# Reshaping a nanobody against a DUF2093 protein

Our target was a DUF2093 domain-containing protein from Pseudomonadota. The site on it comprised a helix, neighbouring loops and a short strand near the C-terminus.

The target sequence: MLNKLGLSGHGEAKVEYLDGDFRIISPGAYVLCAVTGERIPLEQLSLWSVDRQEAYATPQIALERTFPNAAKKKA

The starting binder, a nanobody of 124 residues: DVQLVESGGGLVQPGGSLRLSCAASGFISSIYIMSWFRQAPGKEREFIGAIIPSDGDIYYAVSEKGRFTISRDNSKNTLYLQMNSLRPEDTAVYYCAALSAGSGSLRPDDFSYWGQGTLVTVSS

Residues are numbered sequentially along each chain, with no antibody scheme. Every structure and outcome here was predicted by computer, and none was checked by experiment.

In the starting model, the binder's CDR2 lay against the target helix at Pro59, Gln60, Leu63 and Glu64 and paired with the strand at Lys73. CDR1 met the target's Ser46 and Leu47, CDR3 reached its Asp51 and Thr66, and two framework phenylalanines covered its Phe67. Each trial was made from, and compared with, the best design up to that point, which we'll call the working design.

## Trial 1: Ile58 to Thr, Gly102 to Ser and Leu106 to Ile

The replacements Ile58 to Thr in CDR2, with Gly102 to Ser and Leu106 to Ile in CDR3, sent computed binding up. Thr58 kept the backbone pairing with the target's Lys73 and added a hydrogen bond to that residue's backbone, something an isoleucine side chain cannot do. Ser102 gave up glycine's backbone bond to the target's Ser46, and binder residue 106 shifted from the target's Ala62 and Thr66 to Leu47. The binder's Asp57 also gained a bond to the backbone of the target's Ala75. No single replacement could be credited, and all three were carried forward.

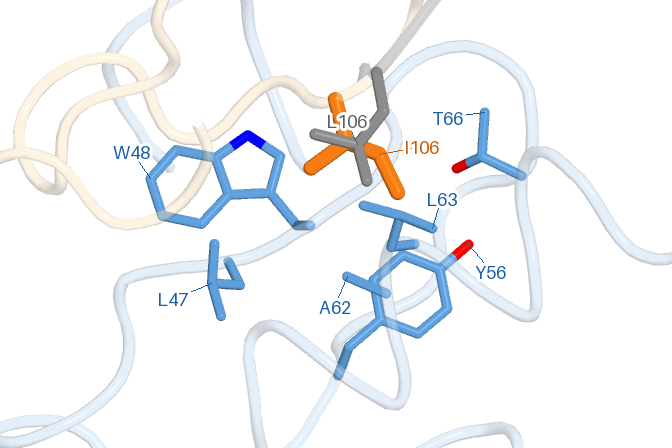
Leu106 to Ile, with the old side chain in gray, the new one in orange and target residues, including Leu47, Ala62 and Thr66, in blue. These views use one predicted model apiece and draw its polar contacts as dashes; some don't hold up in repeat predictions, and the text doesn't count them.

## Trial 2: Ala101 to Asn

With Ala101 to Asn in CDR3, computed binding stayed about level. Either side chain only grazed the target's Ser46, so the amide apparently found no useful partner. Alanine stayed.

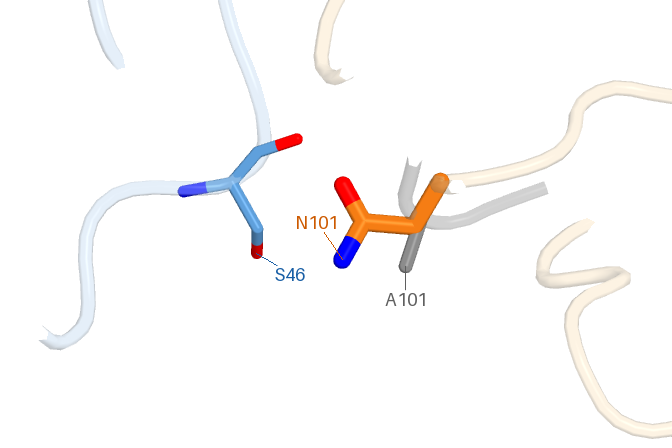
Ala101 to Asn beside the target's Ser46.

## Trial 3: Tyr59 to His

Changing Tyr59 to His in CDR2 drove computed binding far down. The tyrosine had rested against the target's Leu63, Glu64 and Lys72 and hydrogen-bonded to Glu64. Histidine is shorter and more polar, and perhaps could not do both jobs, but the variant had no reliable placement to inspect. It was dropped.

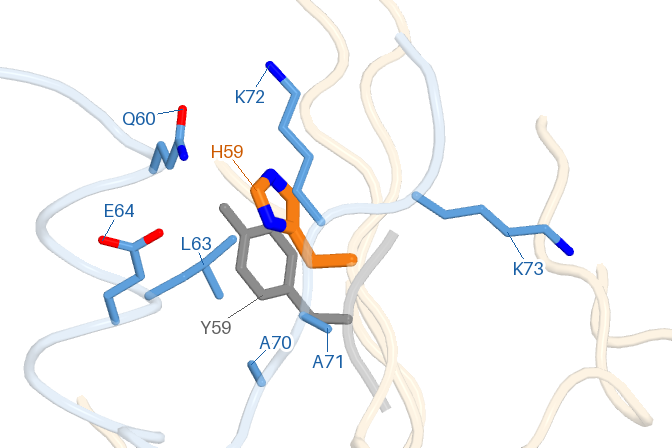
Tyr59 to His among target residues including Leu63, Glu64 and Lys72.

## Trial 4: Ile28 to Thr

After the replacement of Ile28 to Thr in CDR1, computed binding went up. Neither residue made lasting contact with the target. The only new encounter put the binder's Asp110 near the target's Asp19, and like charges would ordinarily repel, so the contacts did not explain the gain. Thr28 joined the working design.

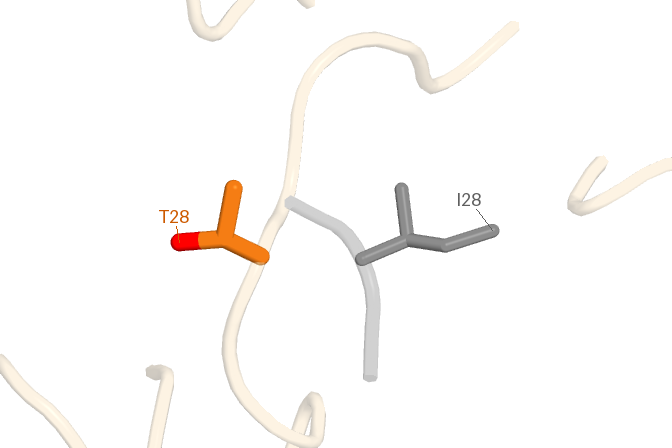
Ile28 to Thr, with the old binder laid onto the new pose and no target residue near enough to draw.

## Trial 5: Ala50 to Val, Ser105 to Lys and Pro108 to Tyr

Ala50 to Val in CDR2 came with Ser105 to Lys and Pro108 to Tyr in CDR3, and computed binding went down sharply. Ala50 had sat against the target's Leu63 and Pro108 against its Thr66, while Ser105 had brushed its Asp19, Trp48 and Val50. All three replacements added bulk, so crowding was plausible, but without a trustworthy model of the complex the cause remained open. None was kept.

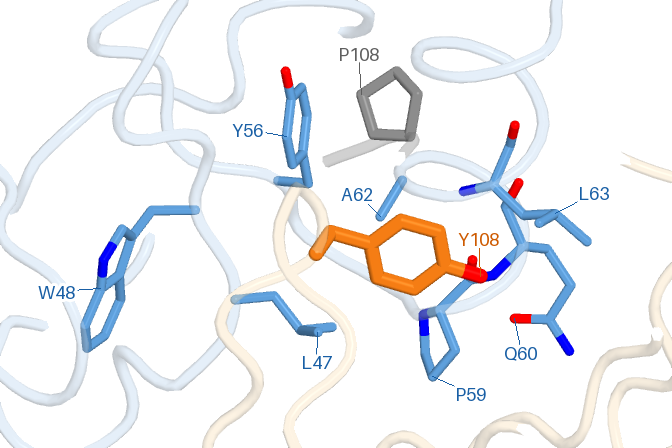
Pro108 to Tyr, with the variant laid onto the earlier pose, near the target's Trp48, Tyr56 and Leu63.

## Trial 6: Ser54 to Ala, Tyr59 to Asp and Phe111 to Thr

Together, Ser54 to Ala and Tyr59 to Asp in CDR2 and Phe111 to Thr in CDR3 took computed binding a long way down. The variant could not be placed with confidence. Ser54 had only skimmed the target's Gln60, whereas Phe111 had leaned on its Phe67 and Tyr59 had spanned helix and strand. Putting an acid where tyrosine had bonded to the target's Glu64 was a likely liability, though this trial did not isolate it. The working design stood.

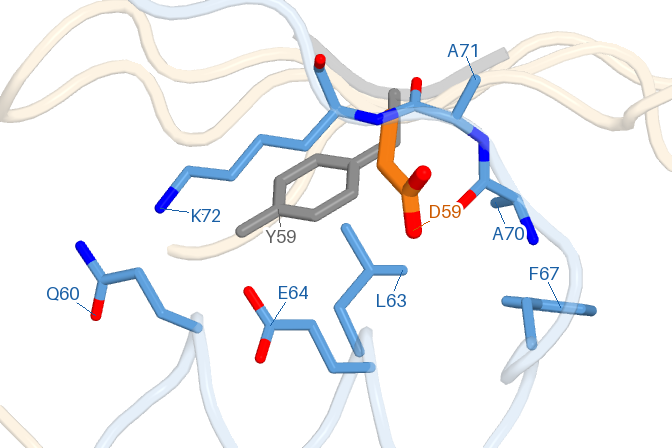
Tyr59 to Asp, with the variant laid onto the earlier pose, near the target's Leu63, Glu64 and Lys72.

## Trial 7: Ile106 to Val

Shortening Ile106 to Val left computed binding essentially unchanged. In the working design's model, Ile106 now made a backbone hydrogen bond with the target's Trp48 and nestled against its Tyr56 and Ala62. Valine made only glancing contact with the target's Ser46, Leu47 and Trp48, but the binder's Asp110 also moved clear of the target's Asp19. Loss and relief may have cancelled. Isoleucine was retained.

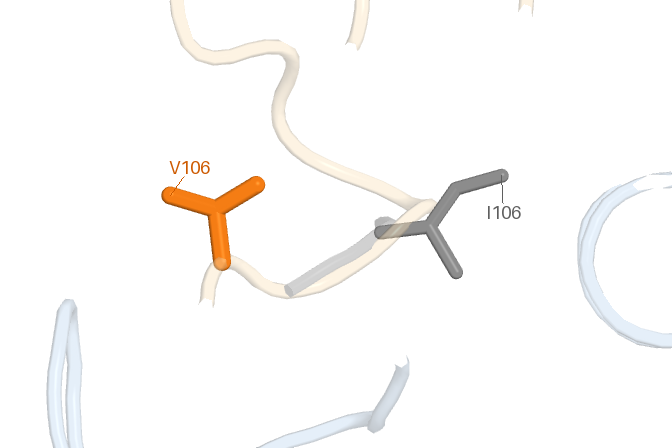
Ile106 to Val, with the old binder laid onto the new pose and no target residue close enough to show.

## Trial 8: Thr28 to Ile, Thr58 to Ile and Ile106 to Leu

Reverting Thr28 to Ile, Thr58 to Ile and Ile106 to Leu brought computed binding steeply down. Binder residue 58 lost its extra bond to the target's Lys73. Leu106 lay against the target's Ala62 and Thr66 without the backbone bond to Trp48, and the binder's Asp57 let go of the target's Lys74 and Ala75. New backbone bonds to the target's Asn69 and Gly20 evidently did not compensate.

This discarded variant differed from the start only by Ser102. That serine alone therefore could not account for the progress, and the other three replacements mattered as a group.

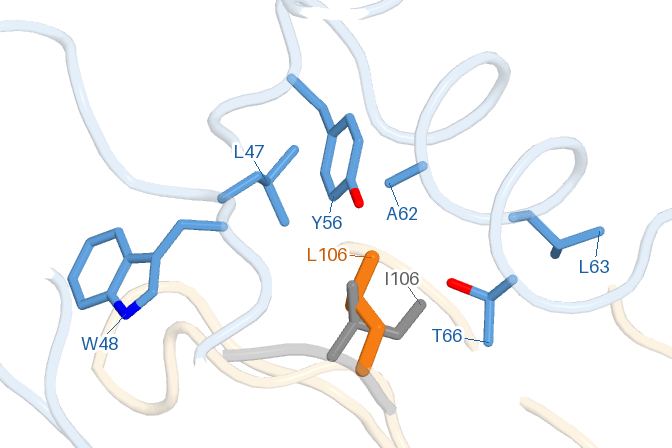
Ile106 to Leu among the target's Trp48, Tyr56, Ala62 and Thr66.

## Trial 9: Asp55 to Leu, Ser105 to Met and Ile106 to Phe

When Asp55 to Leu in CDR2 was combined with Ser105 to Met and Ile106 to Phe in CDR3, computed binding went down. Leucine could not reproduce aspartate's hydrogen bond to the target's Gln60. Met105 gained contact with the target's Asp19 and Trp48, while Phe106 kept the bond to Trp48 and contact with Ala62 but lost the target's Tyr56. Extra hydrophobic bulk may have been a poor exchange beside polar partners. The set was left behind.

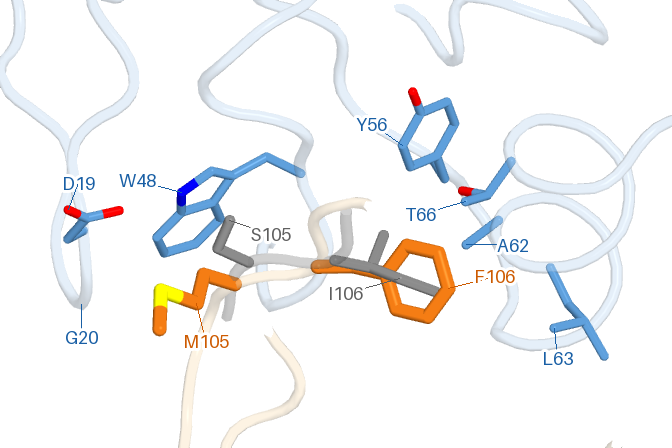
Ile106 to Phe and Ser105 to Met near the target's Asp19, Trp48, Tyr56 and Ala62.

## Trial 10: Tyr59 to His

Tyr59 to His, this time in the design carrying Thr28, again sent computed binding far down. Here there was a pose to examine. Histidine touched the target's Gln60, Leu63 and Lys72, but lost Ala70 and both the packing and the hydrogen bond with Glu64. That suggested tyrosine's reach to the glutamate mattered, and tyrosine stayed.

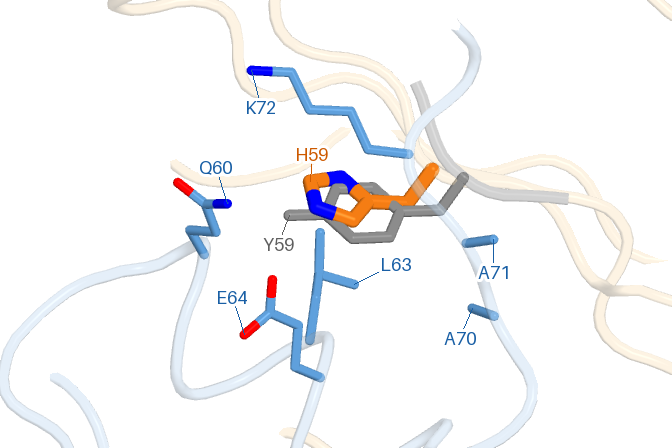
Tyr59 to His with the target's Gln60, Leu63, Glu64 and Lys72.

## Trial 11: Ile33 to Leu, Ile52 to Phe and Ser103 to Asp

One replacement in each CDR, Ile33 to Leu, Ile52 to Phe and Ser103 to Asp, pushed computed binding down heavily. Both isoleucines had pressed on the target's Leu63, with Ile52 also covering Pro59 and Gln60, while Ser103 had scarcely reached the target's Gly20. The new shapes may have fitted the helix badly, or the acid may have been repelled by the target's Asp19. No dependable pose emerged to settle it, and the variant was dropped.

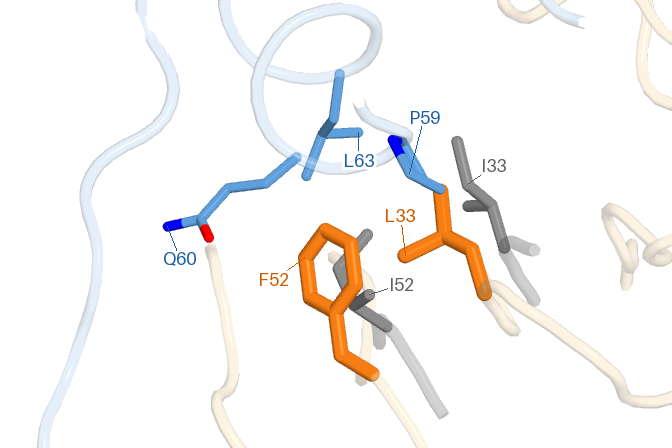
Ile52 to Phe and Ile33 to Leu beside the target's Pro59, Gln60 and Leu63.

## Trial 12: Phe111 to Lys

Phe111 to Lys in CDR3 hardly moved computed binding. The side chain left the target's Phe67 for its Asp19. Elsewhere, the binder's Arg107 lost its salt bridge to Asp19 and approached the like-charged Arg52 of the target, while Ile33 and Ile106 gained contacts on the target helix. These shifts seemed to balance, suggesting that this aromatic ring was dispensable. The working design kept phenylalanine.

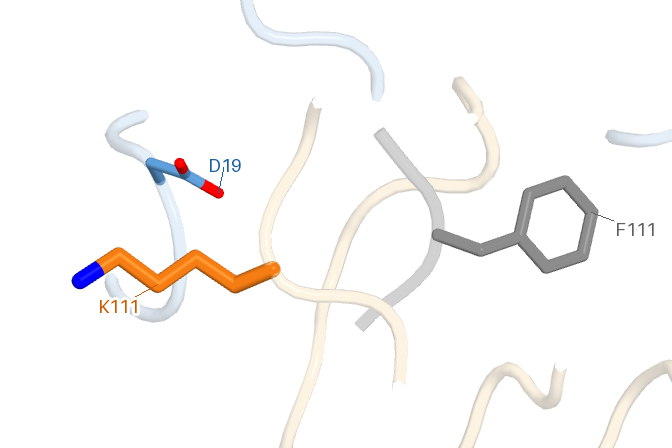
Phe111 to Lys near the target's Asp19, with the old binder laid onto the new pose.

## Trial 13: Ala101 to Ser

With Ala101 to Ser, computed binding went up. Serine, like alanine, only brushed the target's Ser46, and the new contacts lay further along CDR3. Ser105 now hydrogen-bonded to the target's Asp19 and rested on its Trp48, and Ile106 reached its Thr66. The binder's Asp110 withdrew from Asp19, although framework Phe37 lost the target's Phe67. Since asparagine had made no difference here in an earlier design, polarity alone seemed insufficient, and the small hydroxyl may have favored a better loop shape. Ser101 was carried forward.

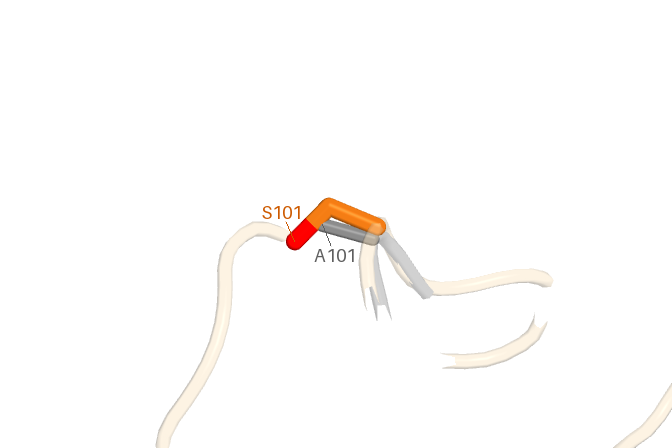
Ala101 to Ser, with no target residue near enough to draw.

## Trial 14: Gly104 to Trp

Changing Gly104 to Trp in CDR3 forced computed binding far down. Glycine had made a backbone hydrogen bond with the target's Trp48. The new ring lay against the target's Leu47 and Trp48, but that bond vanished, as did Ile106's backbone bond and Ser105's packing with Trp48. The bulky side chain probably kept the two backbones apart, and it was not adopted.

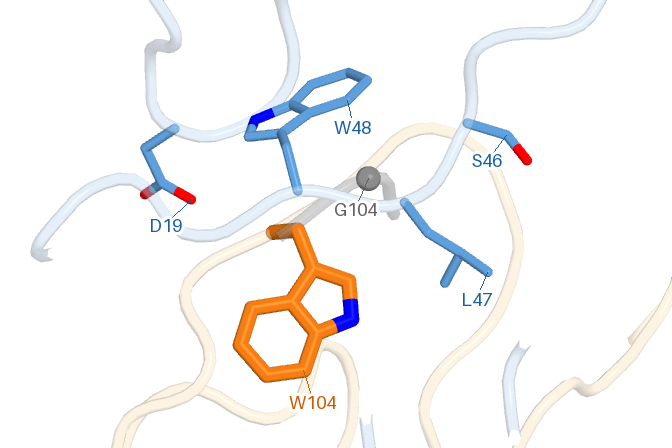
Gly104 to Trp among the target's Asp19, Ser46, Leu47 and Trp48.

## Trial 15: Tyr59 to Trp

On enlarging Tyr59 to Trp, computed binding went down. Tryptophan preserved the packing with the target's Leu63, Glu64 and Lys72 and added Gln60, but made no hydrogen bond to Glu64. The loss was milder than with histidine, consistent with both a broad ring and a well-placed hydroxyl contributing. Tyrosine remained.

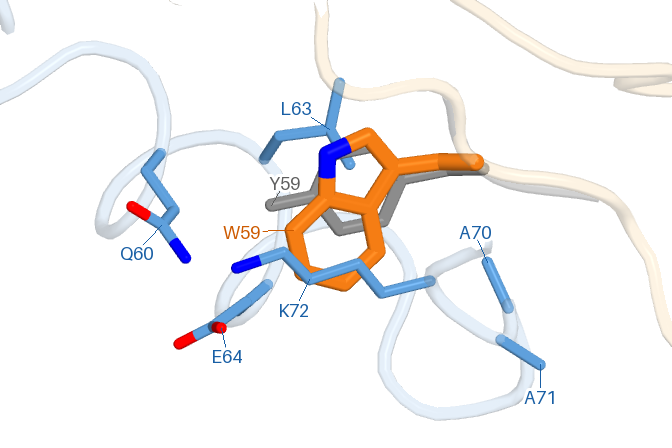
Tyr59 to Trp against the target's Gln60, Leu63, Glu64 and Lys72.

## Trial 16: Gly56 to Tyr

After Gly56 to Tyr in CDR2, computed binding held roughly steady. Both residues merely skimmed the target's Ala75, so this position apparently had room for a ring but little for it to hold. Glycine was kept.

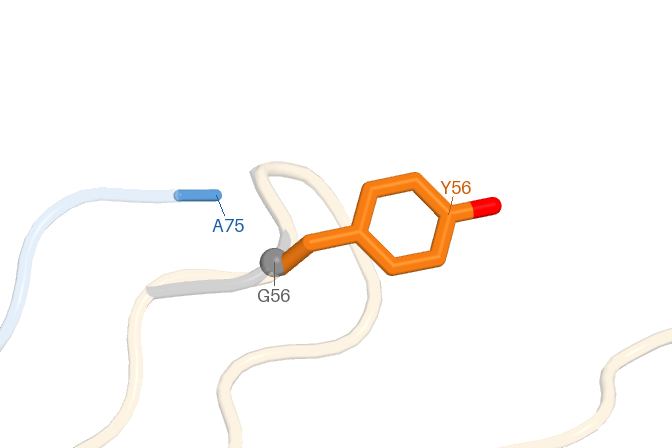
Gly56 to Tyr beside the target's Ala75.

## Trial 17: Gly104 to Leu

Gly104 to Leu moved computed binding down. Leucine made only faint contact with the target's Trp48, Ser49 and Val50. Both backbone bonds to Trp48 disappeared, and the binder's Ser105 lost its hold on Asp19 and Trp48. As with tryptophan, a large side chain here seemed to unseat the loop, so glycine stayed.

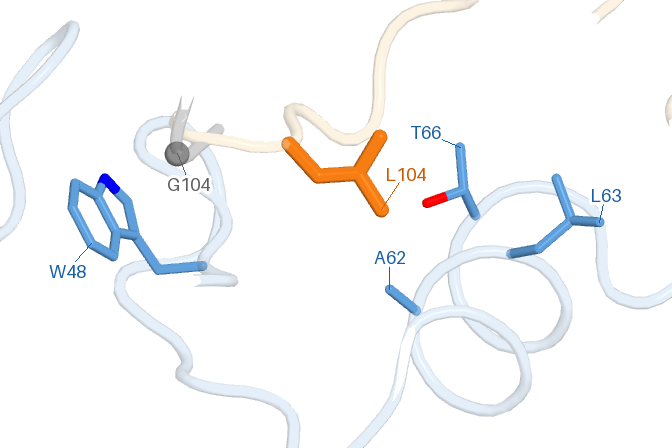
Gly104 to Leu, with the old binder laid onto the new pose, near the target's Trp48, Ala62, Leu63 and Thr66.

## Ile28 to Thr, Ile58 to Thr, Ala101 to Ser, Gly102 to Ser and Leu106 to Ile together

The best design overall came from trial 13 and carried these five replacements. Its computed binding was far up on the start, and its interface was predicted with confidence.

Its sequence: DVQLVESGGGLVQPGGSLRLSCAASGFTSSIYIMSWFRQAPGKEREFIGAIIPSDGDTYYAVSEKGRFTISRDNSKNTLYLQMNSLRPEDTAVYYCAALSSSSGSIRPDDFSYWGQGTLVTVSS

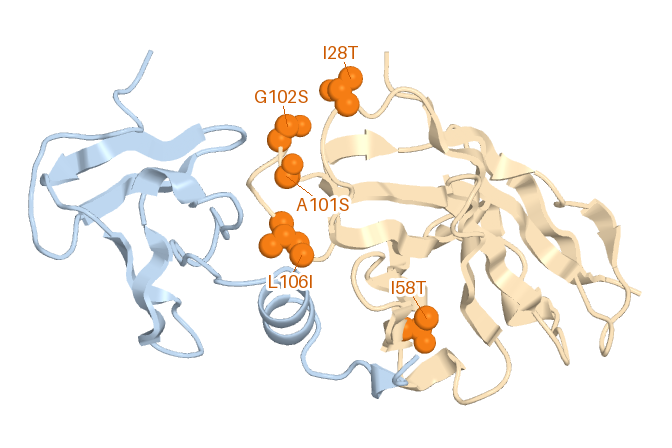
The whole final complex, with the target in pale blue, the binder in pale orange and the side chains that differ from the start as orange spheres.

So what did this target want? On the helix, the predictions favored tyrosine at binder position 59, with its ring against the target's Leu63 and Lys72 and a hydrogen bond to Glu64. Around it, the binder's Ile33, Ala50 and Ile52 gave Leu63 an aliphatic cover, and polar Ser54 and Asp55 bonded to the target's Gln60, though these were only varied in groups. Along the strand, the favored design paired backbones through Thr58 and Tyr60, with threonine adding a bond and Asp57 forming a salt bridge to the target's Lys72.

In CDR3, the predictions favored close backbone pairing with the target's Trp48, with glycine at 104, serines at 101 and 105, and isoleucine or valine at 106. The binder's Arg107 paired with the target's Asp19 and Asp51, Tyr32 held its Ser46 and Phe47 covered its Phe67, although none of those three was varied. Threonine was also preferred at binder position 28, for no visible reason.

The predictions argued against replacing the binder's Tyr59, adding bulk at its Gly104, and trading hydrogen bonds for larger hydrophobic side chains. They favored small replacements that let the binder's loops lie close along the target's backbone.